The target is a CMP deaminase from Paenibacillus, or possibly one domain of it. Enzymes of this family remove the amino group from the cytosine base of their substrates.

Target sequence: MSQDELFMREAIKLSKLAVEHGNEPFGAILVKDGEIVFTNENQIYSATDPTFHAEAGLLRRFCEETHITDLHEYTLYSSCEPCYMCSGAMVWTNVGRLVYSASNMELCSILGEQGSPCSQIVFENSHHKPDITAGILREESLSILAAYFSHNTKG

The binder is a nanobody of 125 residues, numbered sequentially along the chain rather than by an antibody scheme.

Starting design: QVQLVESGGGSVQAGGSLRLSCAASGKTSSIYIMGWFRQAPGKEREGVAALRVPSGITYYADSVKGRFTVSLDNAKNTVYLQMNSLKPEDTALYYCAALSLSQYQSPLRFLASYWGQGTQVTVSA

Predicted starting complex, target first:
């Protein structure tokens, strides 16, 4: 019932909506001053764009729409740890805080792949690092990821 | 650069079998998913069967599950599709596809980095 849990549930709802819309199970929201100010879901298939991840797509759309480019007062909630690309986008937009649910190591385990602490690698080698809170509602996100990648063959 | 070459297509009666092959050549070291898509006239291309290269985990469309088997010969960089109990609705142009850049995509819906030329499978009643 923490505020982080309430916001993460919204990101997780978006991850489910992404699947309903024919995309991968990833969702993200942007929060400022306790209010959701922007949302995005994975759109790689519907946009035919392999870079249209929930996080990077959120940041691109938000900056374009609002003309705000410094996000140090913002918190990004993601249903899964950002990959290398999305972590880099957070560096370039100066995101103040990152909250994520499932880790990349956990997702890669579901995929049968060797994982990495991908966001940490990027942030430790960059001029900026958001404050990070990991693992919020992780079991809920992992259940969705496992169901999708183990059984989901929808076209 | 990776090149994918399919073979093994042809005509067969309903109930018959065919085995498709897809040989990958070039810089194959970072292929994460290899799989088969098919496209019948007037229809959208659909994923049929695929596997994750590092783990060997396989995936099948519901329409072919139990009838088709995908496998990989790592030494030859060749993926196979064994198609048994073929039906007229399996008639399509079958494409081999590979994803080399990101492991995070679905095996039956991935945005392929590389495509083969396609091989025709025709199943007559």

The site is a surface of helices and loops. On one side, the target's Gly22, Glu24, Ile44, Tyr45, Thr48, Pro50 and Tyr148 meet the binder's CDR3. On the other, the target's Asn104, Leu107, Leu111, Gly112 and Glu113 are shared between CDR3 and CDR2, whose Arg52 forms a salt bridge with Glu113.

All structures and binding effects described here are predicted by computation, and none has been measured. Each design is made from the best one so far, called the template, and compared with it.

## Design 1: position 57

Swapping isoleucine 57 to glutamine in CDR2 is predicted to be damaging. The isoleucine only grazes the target's Leu111 and Gly112, yet with glutamine the model finds no reliable placement for the binder. A polar amide may be a poor partner for this largely nonpolar patch. The starting design remains the template.

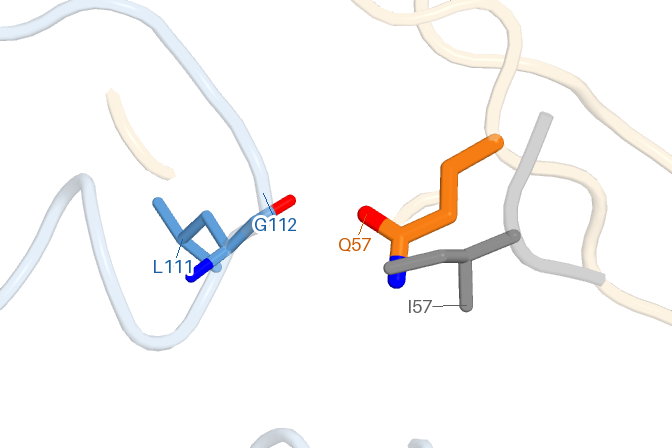
Isoleucine 57 to glutamine beside the target's Leu111 and Gly112, with the old side chain gray, the new one orange and the target's residues blue. Only one of the repeated predictions is pictured each time, with dashes for its possible hydrogen bonds; the text follows the consensus of the predictions, so the two can differ.

## Design 2: positions 57 and 103

With isoleucine 57 to tyrosine in CDR2 and glutamine 103 to methionine in CDR3, predicted binding is improved. Tyr57 rests against the target's Leu111, Gly112 and His151, where isoleucine made only glancing contact. Met103 keeps the glutamine's contact with the target's Glu113 and also reaches Cys108. Nearby, the binder's Thr58 gains a backbone-to-backbone hydrogen bond with the target's Asn152, and the binder's Tyr59 settles against Ser150 and His151.

The broad ring plausibly bridges neighbouring target loops, while the flexible, nonpolar methionine suits a cysteine neighbour. Their contributions cannot be separated, and both pass into the new template.

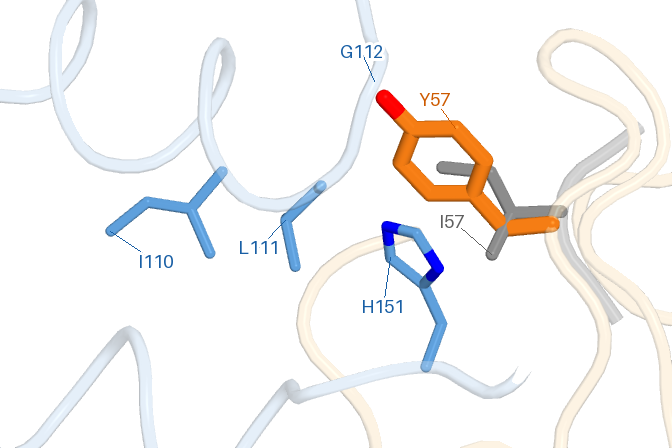
Isoleucine 57 to tyrosine, with the target's Ile110, Leu111, Gly112 and His151.

## Design 3: positions 58 and 105

Threonine 58 to serine in CDR2, combined with glutamine 105 to phenylalanine in CDR3, makes the binder much less likely to bind, by the model. In the template, Thr58 hydrogen-bonds to the backbone of the target's Asn152, and Gln105 lies against the target's Ile44. The variant yields no dependable complex. Serine retains a hydroxyl but lacks the branching that favours an extended backbone, and a rigid phenyl ring may not fit where glutamine does. Either could be responsible, and neither is kept.

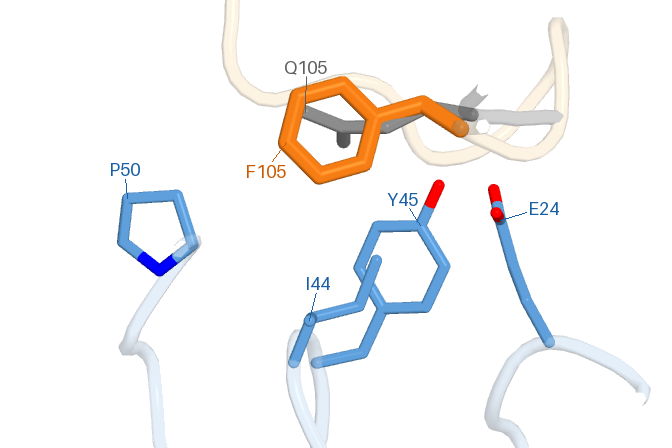
Glutamine 105 to phenylalanine, with the target's Glu24, Ile44, Tyr45 and Pro50.

## Design 4: positions 54 and 109

Predicted binding is sharply reduced by proline 54 to tyrosine in CDR2 together with arginine 109 to methionine in CDR3. Pro54 sits against the target's Glu113, while Arg109 hydrogen-bonds to the backbone of the target's Gly22 and leans on Gly22 and Tyr45. After the swaps, the binder cannot be placed with confidence. Methionine has no side-chain donor to offer a backbone carbonyl, which is one likely cost, although tyrosine might also crowd the CDR2 contact. The template stays as it is.

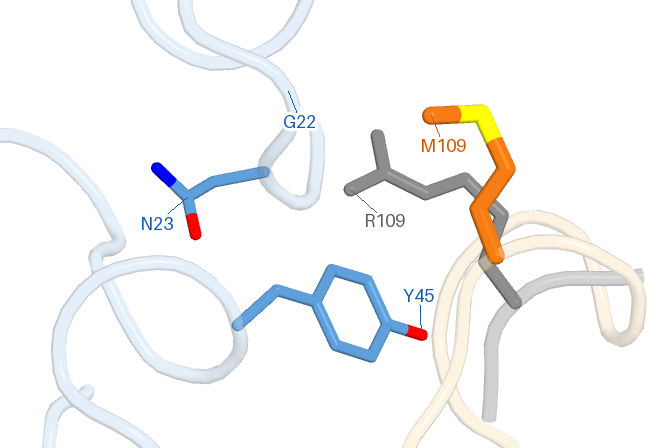
Arginine 109 to methionine, laid onto the earlier design's pose, with the target's Gly22, Asn23 and Tyr45.

## Design 5: positions 32 and 104

The pairing of tyrosine 32 to phenylalanine in CDR1 with tyrosine 104 to proline in CDR3 is predicted to be severely damaging. The binder's Tyr32 only brushes the target's Glu113, whereas its Tyr104 hydrogen-bonds to the target's Asn104 and packs against Leu107. No credible binding geometry emerges for the variant. Proline removes both ring and hydroxyl and constrains the loop backbone, making it the more natural suspect, though this design alone cannot establish that. Both swaps are dropped.

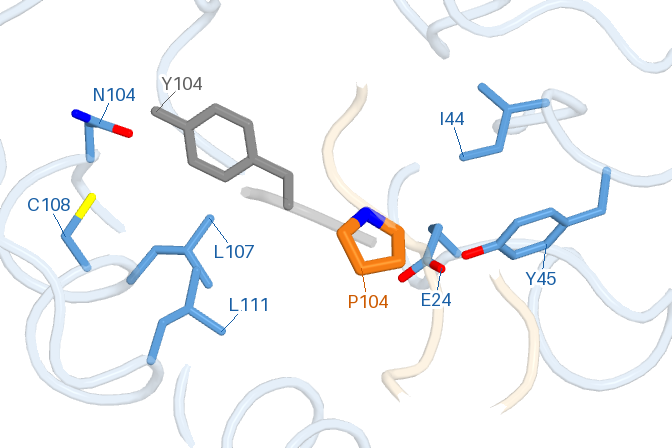
Tyrosine 104 to proline, laid onto the earlier design's pose, with target residues including Tyr45, Asn104, Leu107 and Leu111.

## Design 6: position 109

Arginine 109 to lysine is predicted to be advantageous. Lysine preserves the positive charge, the hydrogen bond to the backbone of the target's Gly22 and the contact with Tyr45, while giving up the packing against Gly22. Elsewhere in CDR3, Tyr104 now touches the target's Cys83. The loop may sit a little differently, but such small changes do not clearly explain the gain. Lys109 joins the template.

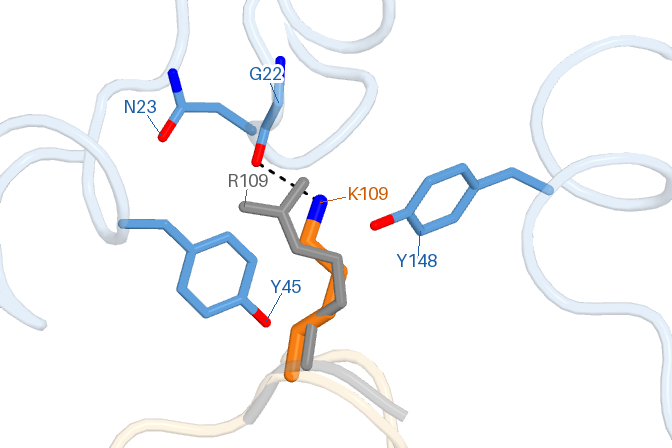
Arginine 109 to lysine, with the target's Gly22, Asn23, Tyr45 and Tyr148.

## Design 7: positions 54 and 55

A binder carrying proline 54 to serine and serine 55 to arginine, both in CDR2, is more likely to bind, by the model. Ser54 trades the proline's contact with the target's Glu113 for a hydrogen bond to the backbone of Gly112. Arg55 lies against Gly112, as its predecessor did. Further along, the backbones of the binder's Thr58 and framework residue Tyr60 gain hydrogen bonds to the target's Thr153 and Asn152, respectively.

Replacing proline supplies hydrogen-bond donors and loosens the backbone, which may let this stretch fit more closely. Neither swap is tested alone, and both are carried forward.

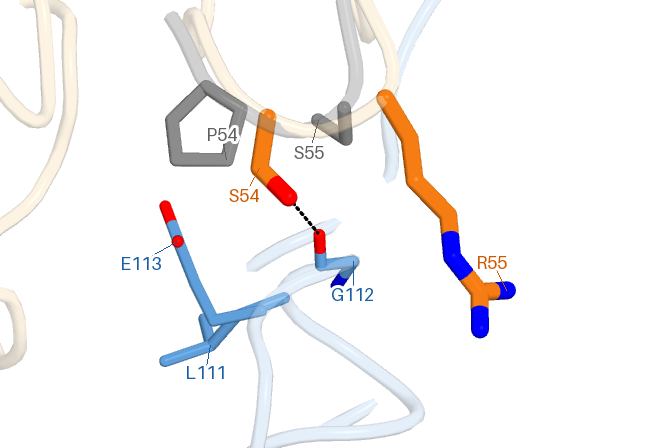
Proline 54 to serine and serine 55 to arginine, with the target's Leu111, Gly112 and Glu113.

## Design 8: positions 56 and 106

When glycine 56 to serine in CDR2 accompanies serine 106 to tyrosine in CDR3, predicted binding is greatly reduced. Gly56 makes only faint contact with the target's Thr153. Ser106 is more involved, hydrogen-bonding through its backbone to the target's Glu24 and Tyr45 and touching Tyr148. The model cannot settle on a complex for the variant. Tyrosine may be too long for this spot, or the CDR2 turn may need the flexibility of glycine. The template is retained.

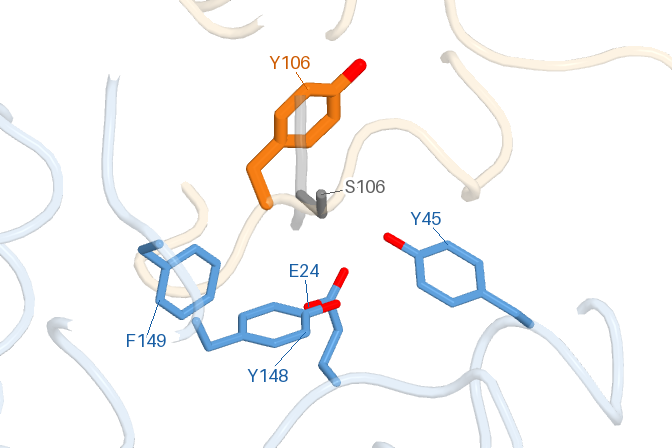
Serine 106 to tyrosine, laid onto the earlier design's pose, with the target's Glu24, Tyr45, Tyr148 and Phe149.

## Design 9: positions 110 and 111

Phenylalanine 110 to methionine and leucine 111 to valine, neighbours in CDR3, are together predicted to be highly damaging. Residue 110 merely skims the target's Tyr45 before and after. The binder's Leu111, however, covers the target's Tyr45, Thr48 and Pro50, and valine reaches only Tyr45. The contact between the binder's Tyr104 and the target's Cys83 also disappears. Valine appears too short to span the patch, although losing the phenylalanine could also disturb the loop. Neither swap is adopted.

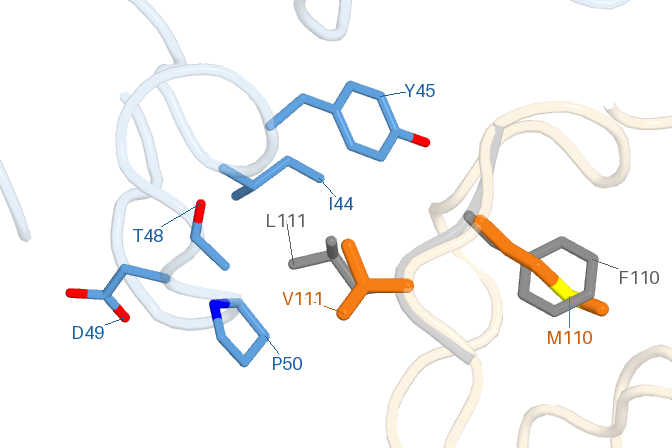
Leucine 111 to valine and phenylalanine 110 to methionine, with target residues including Tyr45, Thr48 and Pro50.

## Design 10: position 106

Serine 106 to histidine gives improved predicted binding. The backbone hydrogen bonds to the target's Glu24 and Tyr45 survive, as does the packing against Tyr148. Histidine adds a hydrogen bond to the backbone of Tyr148 and a contact with Phe149. Its compact, polar ring seems well matched to a place that offers both aromatic surface and an exposed backbone group. This design becomes the template.

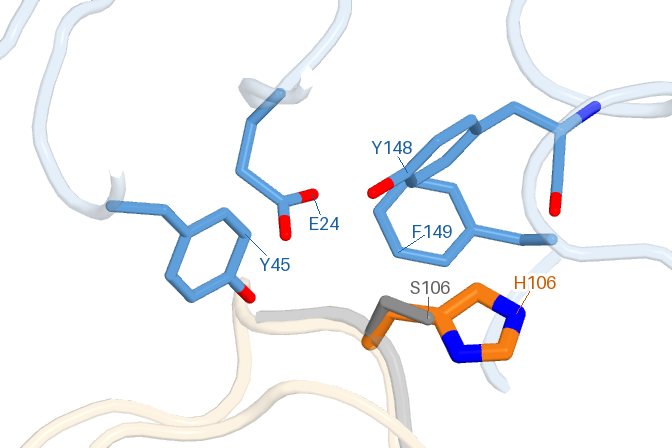
Serine 106 to histidine, with the target's Glu24, Tyr45, Tyr148 and Phe149.

## Design 11: position 106

By the model, histidine 106 to leucine leaves the binder far less likely to bind. Histidine engages the target's Glu24, Tyr45, Tyr148 and Phe149, but with leucine no convincing complex forms. Since the smaller serine also supports a modelled complex, the position probably needs suitable polarity and shape more than hydrophobic bulk. His106 stays.

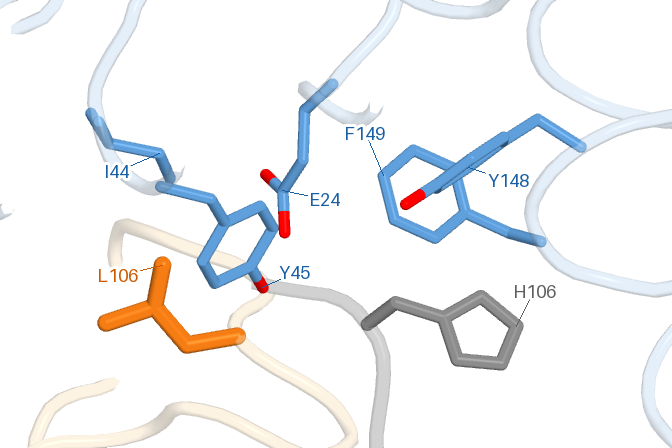
Histidine 106 to leucine, with the target's Glu24, Ile44, Tyr45, Tyr148 and Phe149.

## Design 12: position 32

On its own, tyrosine 32 to phenylalanine is predicted to be tolerated. Either ring just grazes the target's Glu113, so the hydroxyl appears dispensable. Although the template has since changed, this points to Pro104 as the main problem in design 5. With no clear gain, Tyr32 is kept.

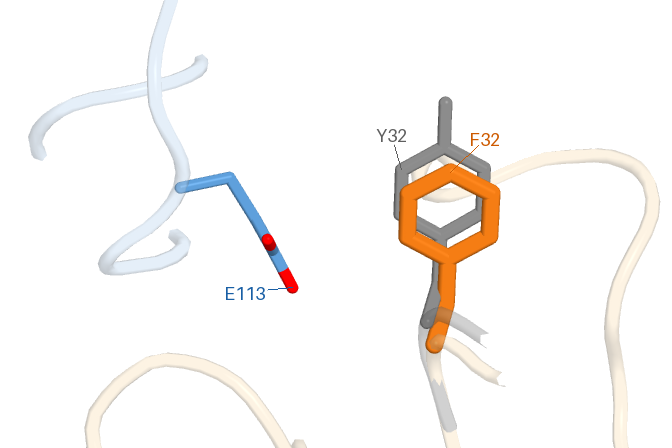
Tyrosine 32 to phenylalanine, with the target's Glu113.

## Design 13: position 111

Predicted binding is essentially unchanged by leucine 111 to isoleucine. Like leucine, and unlike the valine of design 9, isoleucine spans the target's Tyr45, Thr48 and Pro50. Reach therefore seems to matter more than where the side chain branches. The template keeps its leucine.

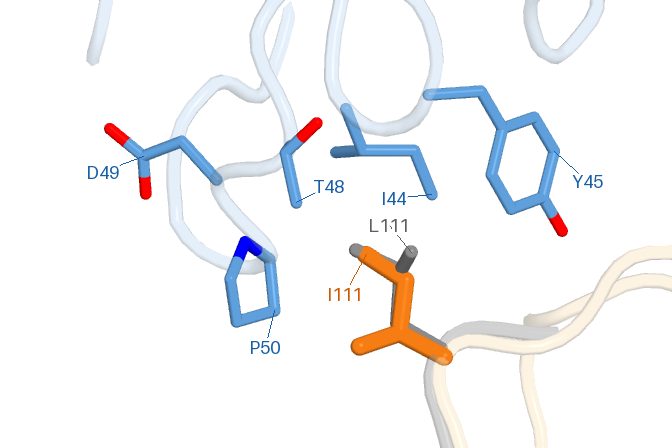
Leucine 111 to isoleucine, with target residues including Tyr45, Thr48 and Pro50.

## Design 14: positions 55 and 109

Arginine 55 to valine with lysine 109 to isoleucine is predicted to be very damaging. In the template, Arg55 rests on the target's Gly112, and Lys109 hydrogen-bonds to the backbone of Gly22 while touching Tyr45. The variant has no trustworthy docked position. As in design 4, residue 109 loses its charge and side-chain donor, but a second swap again prevents firm attribution. Both are discarded.

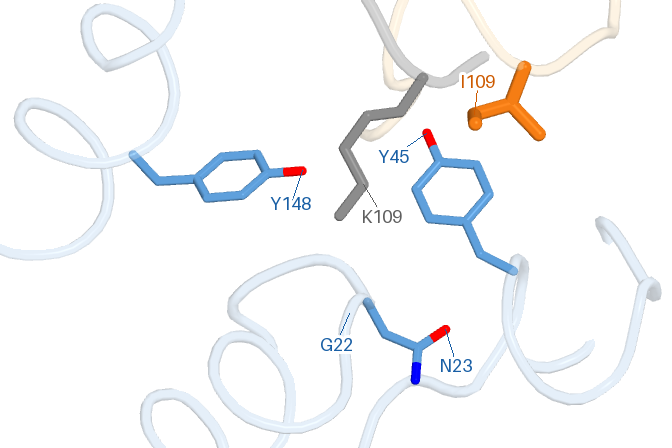
Lysine 109 to isoleucine, with the target's Gly22, Asn23, Tyr45 and Tyr148.

## Design 15: positions 109 and 111

Lysine 109 to arginine and leucine 111 to isoleucine are jointly predicted to be tolerated. Arginine maintains the hydrogen bond to the target's Gly22 and the contact with Tyr45, and again packs against Gly22. Isoleucine covers the target's Tyr45, Thr48 and Pro50 as leucine does. The advantage of lysine in design 6 may thus depend on context, with either basic residue able to serve. The template is not replaced.

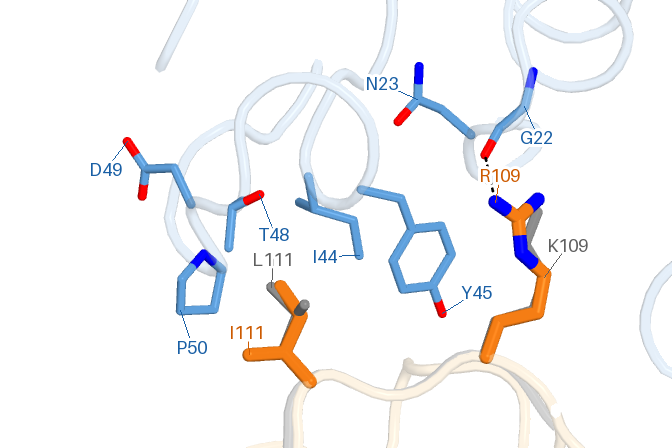
Leucine 111 to isoleucine and lysine 109 to arginine, with target residues including Gly22, Tyr45, Thr48 and Pro50.

## What the target wants

The best binder overall is design 10, which differs from the start by Ser54, Arg55, Tyr57, Met103, His106 and Lys109. Its predicted binding is greatly improved over the starting design, and its interface is modelled with confidence.

Final design: QVQLVESGGGSVQAGGSLRLSCAASGKTSSIYIMGWFRQAPGKEREGVAALRVSRGYTYYADSVKGRFTVSLDNAKNTVYLQMNSLKPEDTALYYCAALSLSMYQHPLKFLASYWGQGTQVTVSA

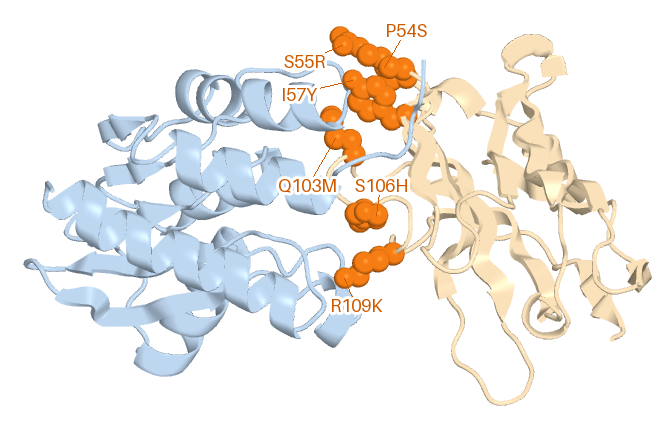
The whole final complex, with the target pale blue, the binder pale orange and the side chains that differ from the start as orange spheres.

In the binder's CDR3, the predictions favour a compact polar ring at 106, beside the target's Tyr148 and Phe149, and a basic hydrogen-bond donor at 109 for the backbone of Gly22. Position 111 suits leucine or isoleucine, long enough to cover the target's Tyr45, Thr48 and Pro50. The binder's Met103, Tyr104 and Gln105 complete this surface against the target's Cys108, Asn104 and Ile44, respectively.

In CDR2, the favoured arrangement keeps the salt bridge from Arg52 to the target's Glu113, sets Ser54 and Arg55 against Gly112, and lays an aromatic ring at 57 across the target's Leu111, Gly112 and His151. Binder residues 58 to 60 then follow the target's loop from Ser150 to Thr153, held partly by backbone hydrogen bonds.

The predictions argue most directly against glutamine at binder position 57 and leucine at 106. On the weaker evidence of paired swaps, they also discourage proline at 104, nonpolar residues at 109, a shorter side chain at 111 and large rings at 54, 105 or 106.